# Nanobody designs against a Nocardiopsis CdiI immunity protein domain-containing protein

Target: MEHPTMEELSDIEEAFGIYLHQDWTIDGNTLEEVFHENDGFEGFRIGVKKGARLLIDSELTELELEKLIAGSWGVGYEPEVEGFENWRSALREIVRLCEAYDQEA

Starting nanobody, numbered sequentially along the chain: QVQLVESGGGLVQPGGSLRLSCAASGSIDRIVFMGWYRQAPGEQRESVASMDSNGKAYYADSVKGRFTISRDNAKNTVALQMNSLKPEDTAVYYCHALAVVGGRYVSYWGQGTQVTVSS

All structures and binding effects described here are computed, not measured.

Design 1. Here D52S+Y105N is examined. Predicted binding is greatly diminished. In the starting binder, Asp52 in CDR2 rests against target Gly71. Tyr105 in CDR3 lies among target His3, Thr5, Met6, Leu9 and Leu68, and its backbone hydrogen-bonds to that of Pro4. The mutant cannot be placed reliably. A small, polar asparagine probably fills the tyrosine's partly hydrophobic site poorly, though the mutations are not tested separately.

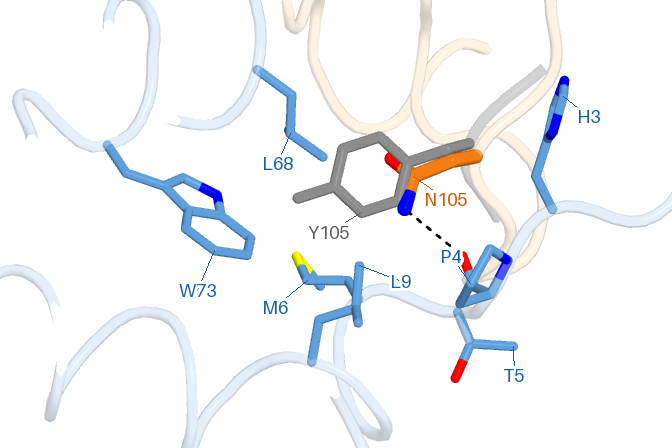
Y105N near target Pro4, Met6, Leu9 and Leu68, with the old side chain gray, the new one orange and target residues blue. Each close-up shows one of several predicted models, with close polar atoms joined by dashes; the text follows the consensus of the predictions, so the two can differ.

Design 2. Introducing Y105H+S107A sharply decreases predicted affinity, and again no dependable binding mode emerges. Histidine keeps a ring at binder position 105 but is smaller and more polar than tyrosine. Alanine lacks the hydroxyl through which Ser107, also in CDR3, hydrogen-bonds to target His3. Either change could contribute.

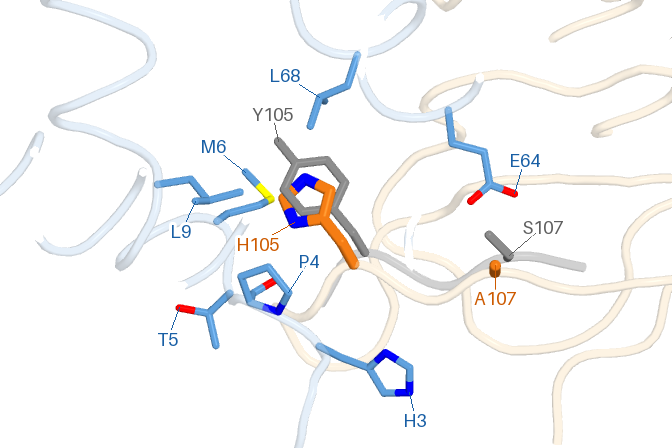
Y105H+S107A with target His3, Met6, Leu9, Glu64 and Leu68.

Design 3. With V106E, predicted affinity holds roughly steady. Both valine and glutamate at this CDR3 position only graze target His3, which may explain why a new charge matters so little. The starting sequence remains the running best.

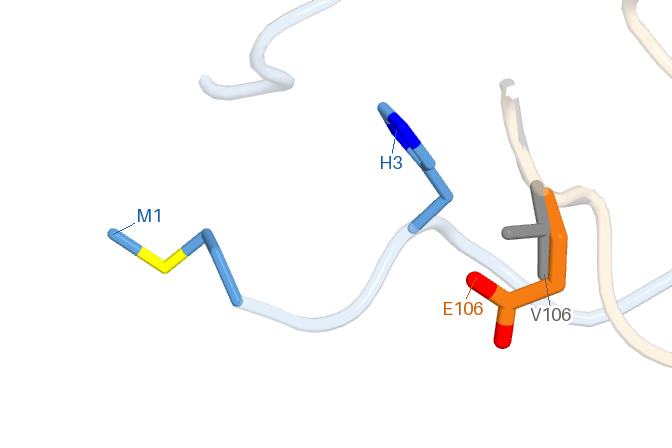
V106E with target Met1 and His3.

Design 4. Here V32D+F33D is examined. Modelled binding is much weaker, with no reliable placement. In the binder's CDR1, Val32 contacts target Leu68, while Phe33 lies against Glu64 and Lys67 on the same helix. The aspartates remove hydrophobic surface and would put negative charge beside a leucine and a glutamate, a plausible double penalty.

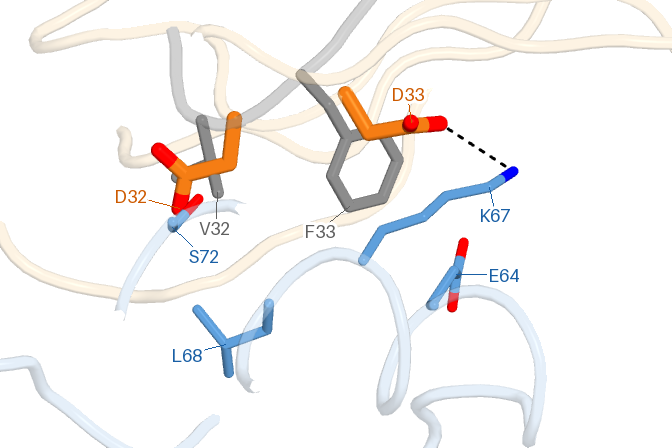
V32D+F33D with target Glu64, Lys67, Leu68 and Ser72.

Design 5. Introducing R30S+S50H leaves predicted affinity about the same. Binder Arg30 in CDR1 only brushes target Met6 and Ser72, and Ser50 in CDR2 hydrogen-bonds to Lys67. Neither replacement keeps a consistent contact. Binder Arg104 and Val106 settle against target Thr5 and His3, respectively, perhaps compensating. Neither mutation is kept.

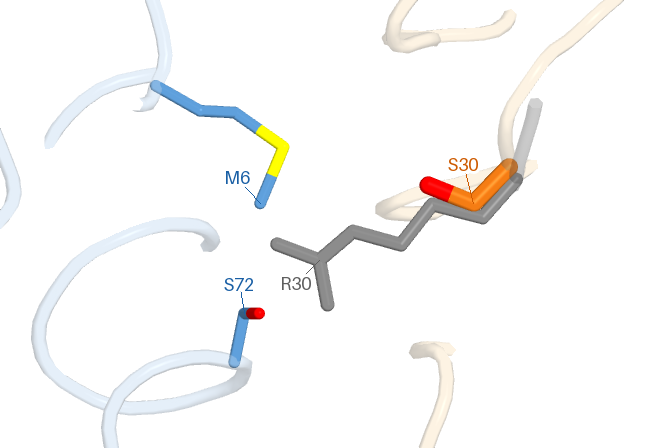
R30S with target Met6 and Ser72.

Design 6. With V32T, computed affinity is essentially unchanged. Threonine resembles valine in shape but adds a hydroxyl. The binder trades its contact with target Leu68 here for a backbone hydrogen bond to Ser72, and its Arg30 now rests against target Met6. The exchange appears even, and the running best stands.

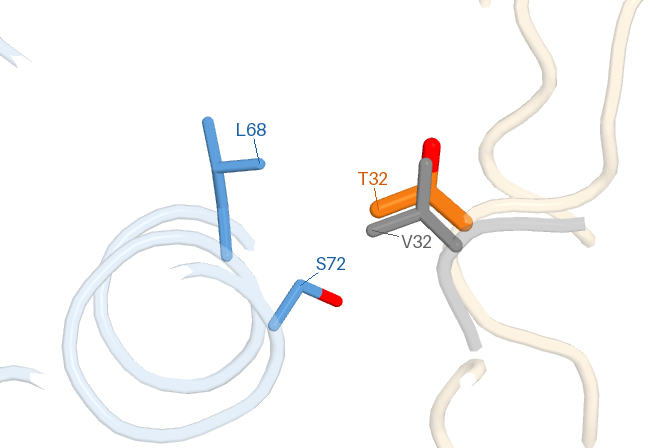
V32T with target Leu68 and Ser72.

Design 7. Here Y58Q+Y105F is examined. Predicted binding is largely unaffected, and the pair is not kept. Binder Tyr58 in CDR2 has no consistent partner, and glutamine only skims target Lys67. Phe105 loses the Leu68 contact but stays against target Thr5, Met6 and Leu9, with backbone hydrogen bonds involving Pro4 and His3. Alongside designs 1 and 2, this suggests that a large hydrophobic ring matters more than the hydroxyl.

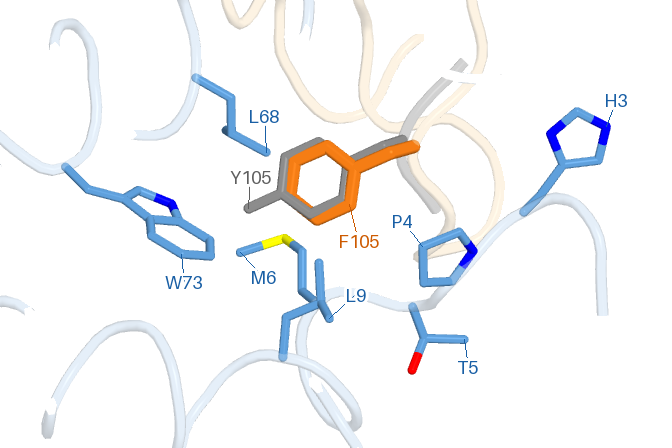
Y105F with target His3, Pro4, Thr5, Met6, Leu9 and Leu68.

Design 8. Introducing V32T+S53D increases predicted affinity, making this the running best. Binder Ser53 in CDR2 scarcely reaches target Ser72, whereas aspartate hydrogen-bonds to it. Thr32 only lightly meets target Leu68 and Ser72, while binder Arg30, Arg104 and Val106 gain contacts with target Met6, Thr5 and His3, respectively. Since V32T alone is neutral, the gain probably comes from Asp53, whose carboxylate is a good acceptor for a serine hydroxyl.

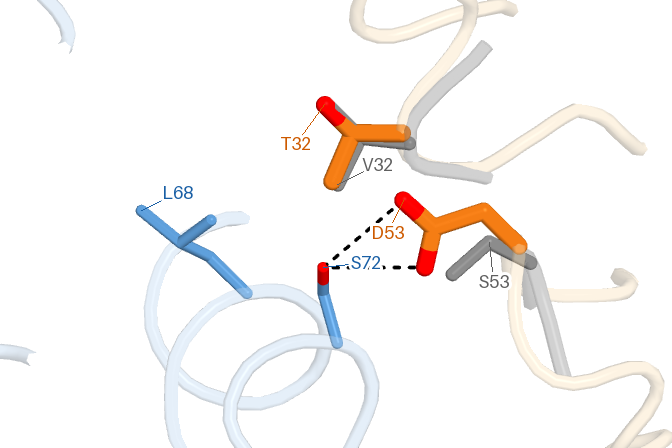
V32T+S53D with target Leu68 and Ser72.

Design 9. As a result of L98R+G103N, predicted affinity falls steeply, and the binder has no credible placement. In its CDR3, Leu98 contacts target Leu60, and Gly103 forms a main-chain hydrogen bond with Met6. Arginine would force a long, charged side chain into a leucine-to-leucine contact. That is a plausible cause, although the pair does not isolate it.

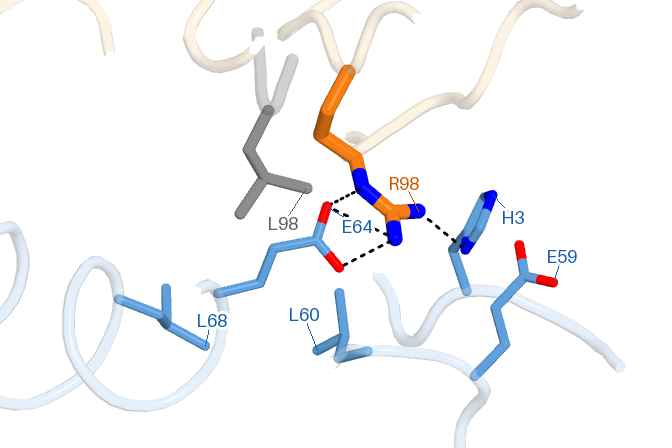
L98R with target Glu59, Leu60, Glu64 and Leu68.

Design 10. Here R104E is examined. Modelled binding is little affected, and the mutation is not kept. Binder Arg104 in CDR3 hydrogen-bonds to the backbone of target His3 and lies against His3 and Thr5. Glutamate retains only the contact with His3. Tolerance of a charge reversal suggests that this side chain contributes little.

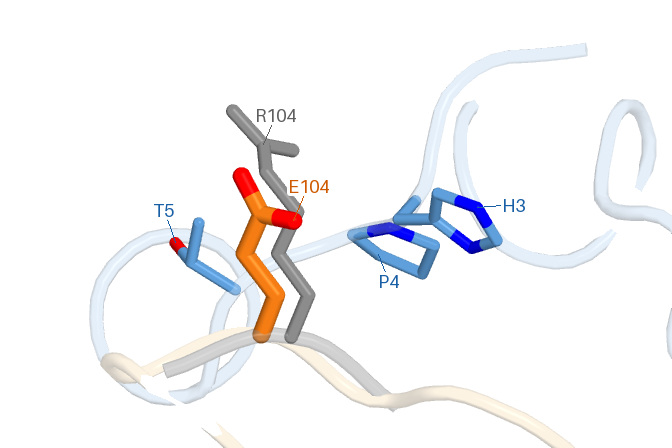
R104E with target His3, Pro4 and Thr5.

Design 11. Introducing S107K raises predicted affinity and gives a new running best. In design 8, binder Ser107 hydrogen-bonds to target Glu64. Lysine forms a salt bridge with Glu64, lies against Leu60 and hydrogen-bonds to the backbone of Glu59. Its hydrocarbon stem and positive tip seem well matched to this hydrophobic and acidic patch. Among other shifts, binder Tyr37 gains a hydrogen bond to Glu64, and Tyr58 meets target Lys67.

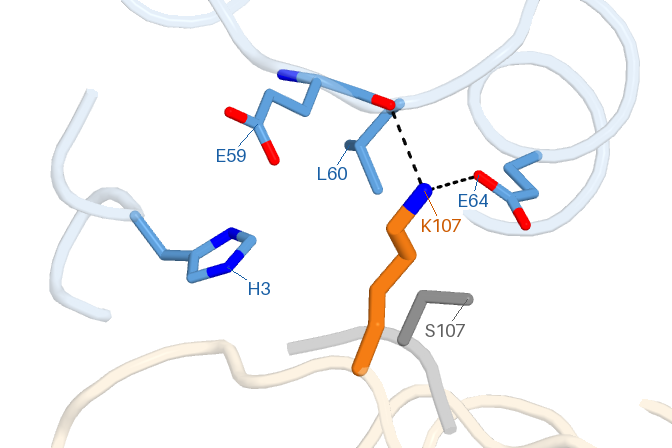
S107K with target Glu59, Leu60 and Glu64.

Design 12. As a result of H96S, predicted affinity decreases. Binder His96 at the base of CDR3 hydrogen-bonds to target Glu64, which the shorter serine no longer engages. Binder Lys107 also shifts toward Glu64 and loses its contacts with Glu59 and Leu60. The histidine, which is retained, may therefore help position the lysine as well as contact the target.

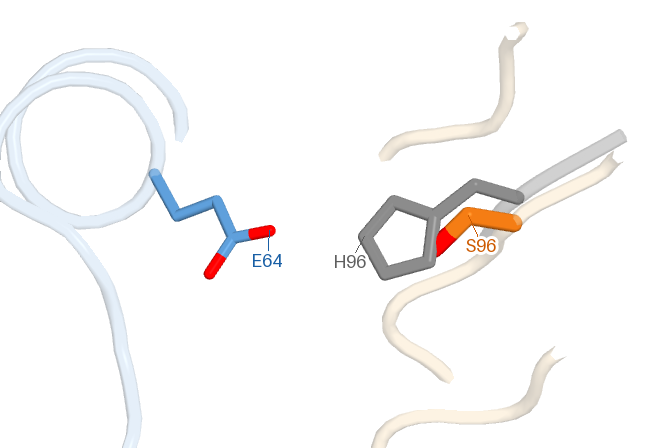
H96S with target Glu64.

Design 13. Here N54T+Y58S is examined. Computed binding is about the same. Binder Asn54 in CDR2 hydrogen-bonds to the backbone of target Gly71 and Ser72, whereas threonine simply rests against Ser72. Ser58 keeps only a trace of the tyrosine's contact with target Lys67, though binder Ser50 moves against that lysine. The contacts do not clearly explain why the losses cost so little. Design 11 remains the running best.

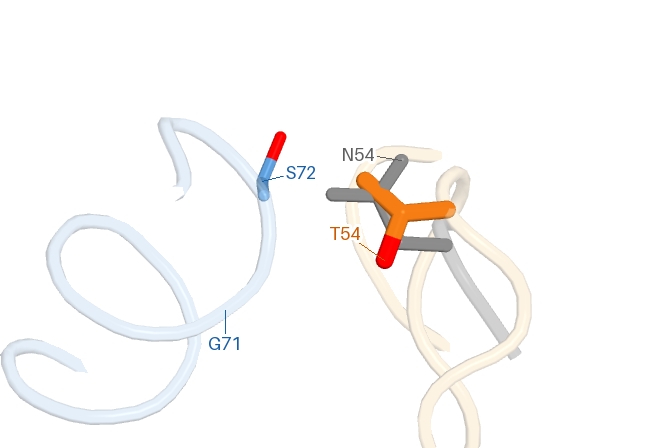
N54T with target Gly71 and Ser72.

Design 14. Introducing D53G+Y58L lowers predicted affinity. Glycine gives up binder Asp53's hydrogen bond and close contact with target Ser72, and Leu58 hardly reaches target Lys67. Serine at 58 loses a similar contact in design 13 without evident cost, so removing Asp53 is the likelier cause, in line with design 8.

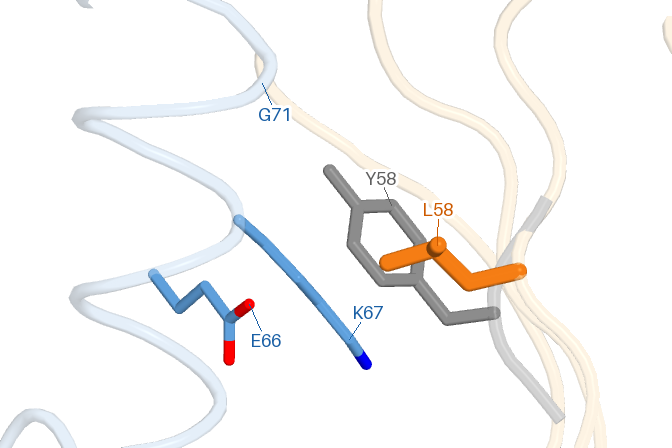
Y58L with target Glu66, Lys67 and Gly71.

Design 15. As a result of D52A+Y58F, predicted affinity increases, and this becomes the running best. Binder Ala52 contacts target Ser72 as well as Gly71. Phe58 extends the tyrosine's Lys67 contact to Glu66 and Gly71. Elsewhere, binder Arg30 gains a salt bridge to target Glu13 and a hydrogen bond to Ser72, and Phe33 reaches Leu68, while Tyr37 loses Glu64 and Tyr105 loses Leu68. Shedding a charge and a hydroxyl may let CDR2 sit closer against the helix, but neither mutation can be credited alone.

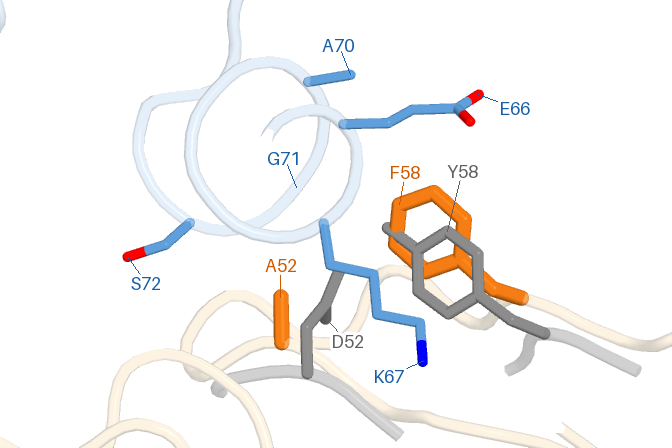
D52A+Y58F with target Glu66, Lys67, Ala70, Gly71 and Ser72.

Design 16. Here F58G+K107F is examined. Predicted binding is severely diminished, and no trustworthy complex forms. Glycine removes the binder ring that covers target Glu66, Lys67 and Gly71. Phenylalanine at 107 cannot supply the lysine's salt bridge to target Glu64 or its side-chain hydrogen bonding. Both losses could matter.

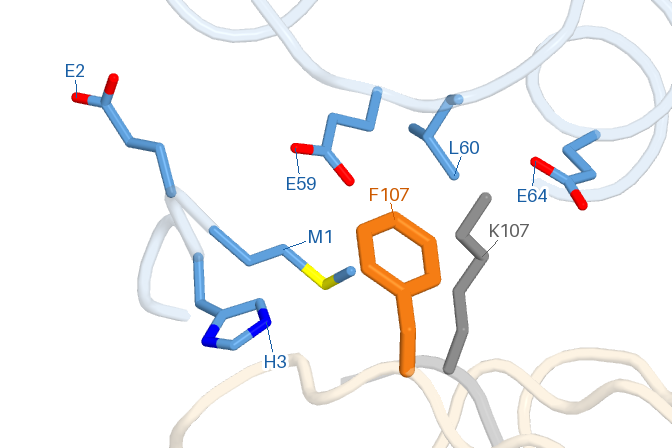
K107F with target His3, Glu59, Leu60 and Glu64.

Design 17. Introducing G103R leaves predicted affinity about level, and it is not kept. Binder Arg103 preserves the main-chain hydrogen bond with target Met6 and adds a salt bridge to Glu7, perhaps too exposed to water to help. Glycine is evidently not required here, which points toward L98R as the larger problem in design 9.

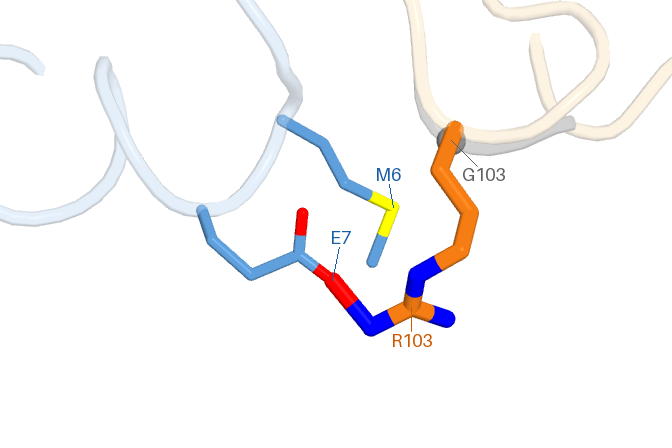
G103R with target Met6 and Glu7.

Design 18. As a result of T32Y+F33Y, modelled affinity decreases. Binder Tyr32 keeps the contact with target Leu68 and adds hydrogen bonds to Glu13 and Ser72. Tyr33 matches phenylalanine's contacts with Glu64, Lys67 and Leu68. Binder Arg30 loses its hydrogen bond to Ser72, but contacts are mostly gained, so they do not readily explain the decline.

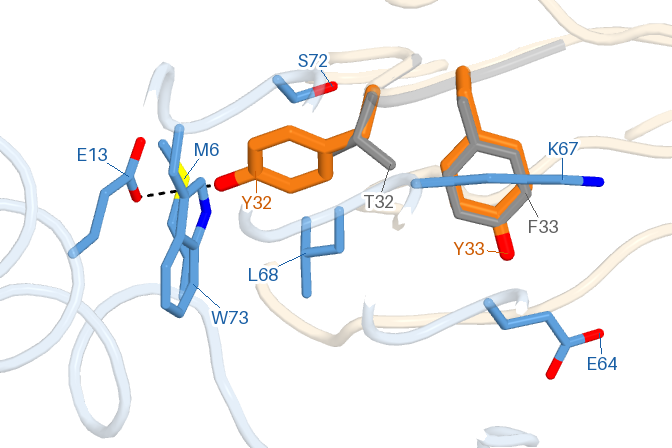
T32Y+F33Y with target Glu13, Glu64, Lys67, Leu68 and Ser72.

Design 19. Here A52Y+K107F is examined. Predicted binding is far weaker, with no reliable placement. Tyrosine may be too bulky where binder Ala52 meets target Gly71 and Ser72, and Phe107 again removes the charge paired with target Glu64. Its presence in both this design and design 16 casts suspicion on K107F without isolating it.

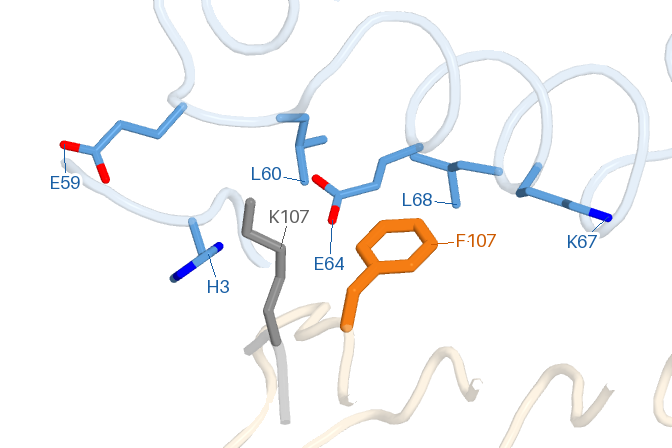
K107F with target Glu59, Leu60, Glu64, Lys67 and Leu68.

The best design overall is design 15, carrying V32T+D52A+S53D+Y58F+S107K. Its interface is confidently modelled, and it is predicted to bind far better than the starting nanobody.

Final sequence: QVQLVESGGGLVQPGGSLRLSCAASGSIDRITFMGWYRQAPGEQRESVASMADNGKAFYADSVKGRFTISRDNAKNTVALQMNSLKPEDTAVYYCHALAVVGGRYVKYWGQGTQVTVSS

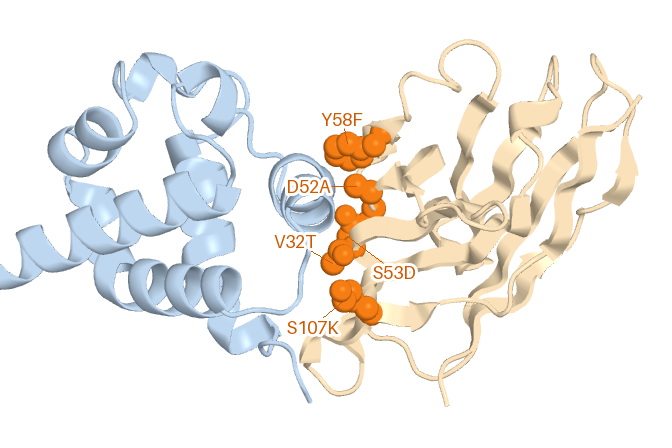
The whole final complex, with the target pale blue, the binder pale orange and side chains that differ from the start as orange spheres.

The predictions favor a binder that grips both the target's N-terminal segment and its helix from Glu64 to Ser72. At the N-terminal segment, they favor main-chain hydrogen bonds from binder positions 103 and 105 to target Met6 and Pro4, with tyrosine or phenylalanine at 105 against Met6 and Leu9. Around target Leu60 and Glu64, they favor binder Leu98 for hydrophobic contact, His96 for hydrogen bonding and Lys107 for a salt bridge. Along the helix, the preferred binder residues are valine or threonine at 32 and phenylalanine at 33 by target Leu68, a small alanine at 52 paired with Phe58 over Gly71, and Asp53 as an acceptor for Ser72.

The predictions argue against shortening His96 and, from paired mutations only, against acidic residues or tyrosines at both 32 and 33, smaller polar residues at 105, arginine at 98, bulk at 52, and loss of Asp53 or Lys107. New charges at binder positions 103, 104 and 106 are tolerated but bring no predicted gain.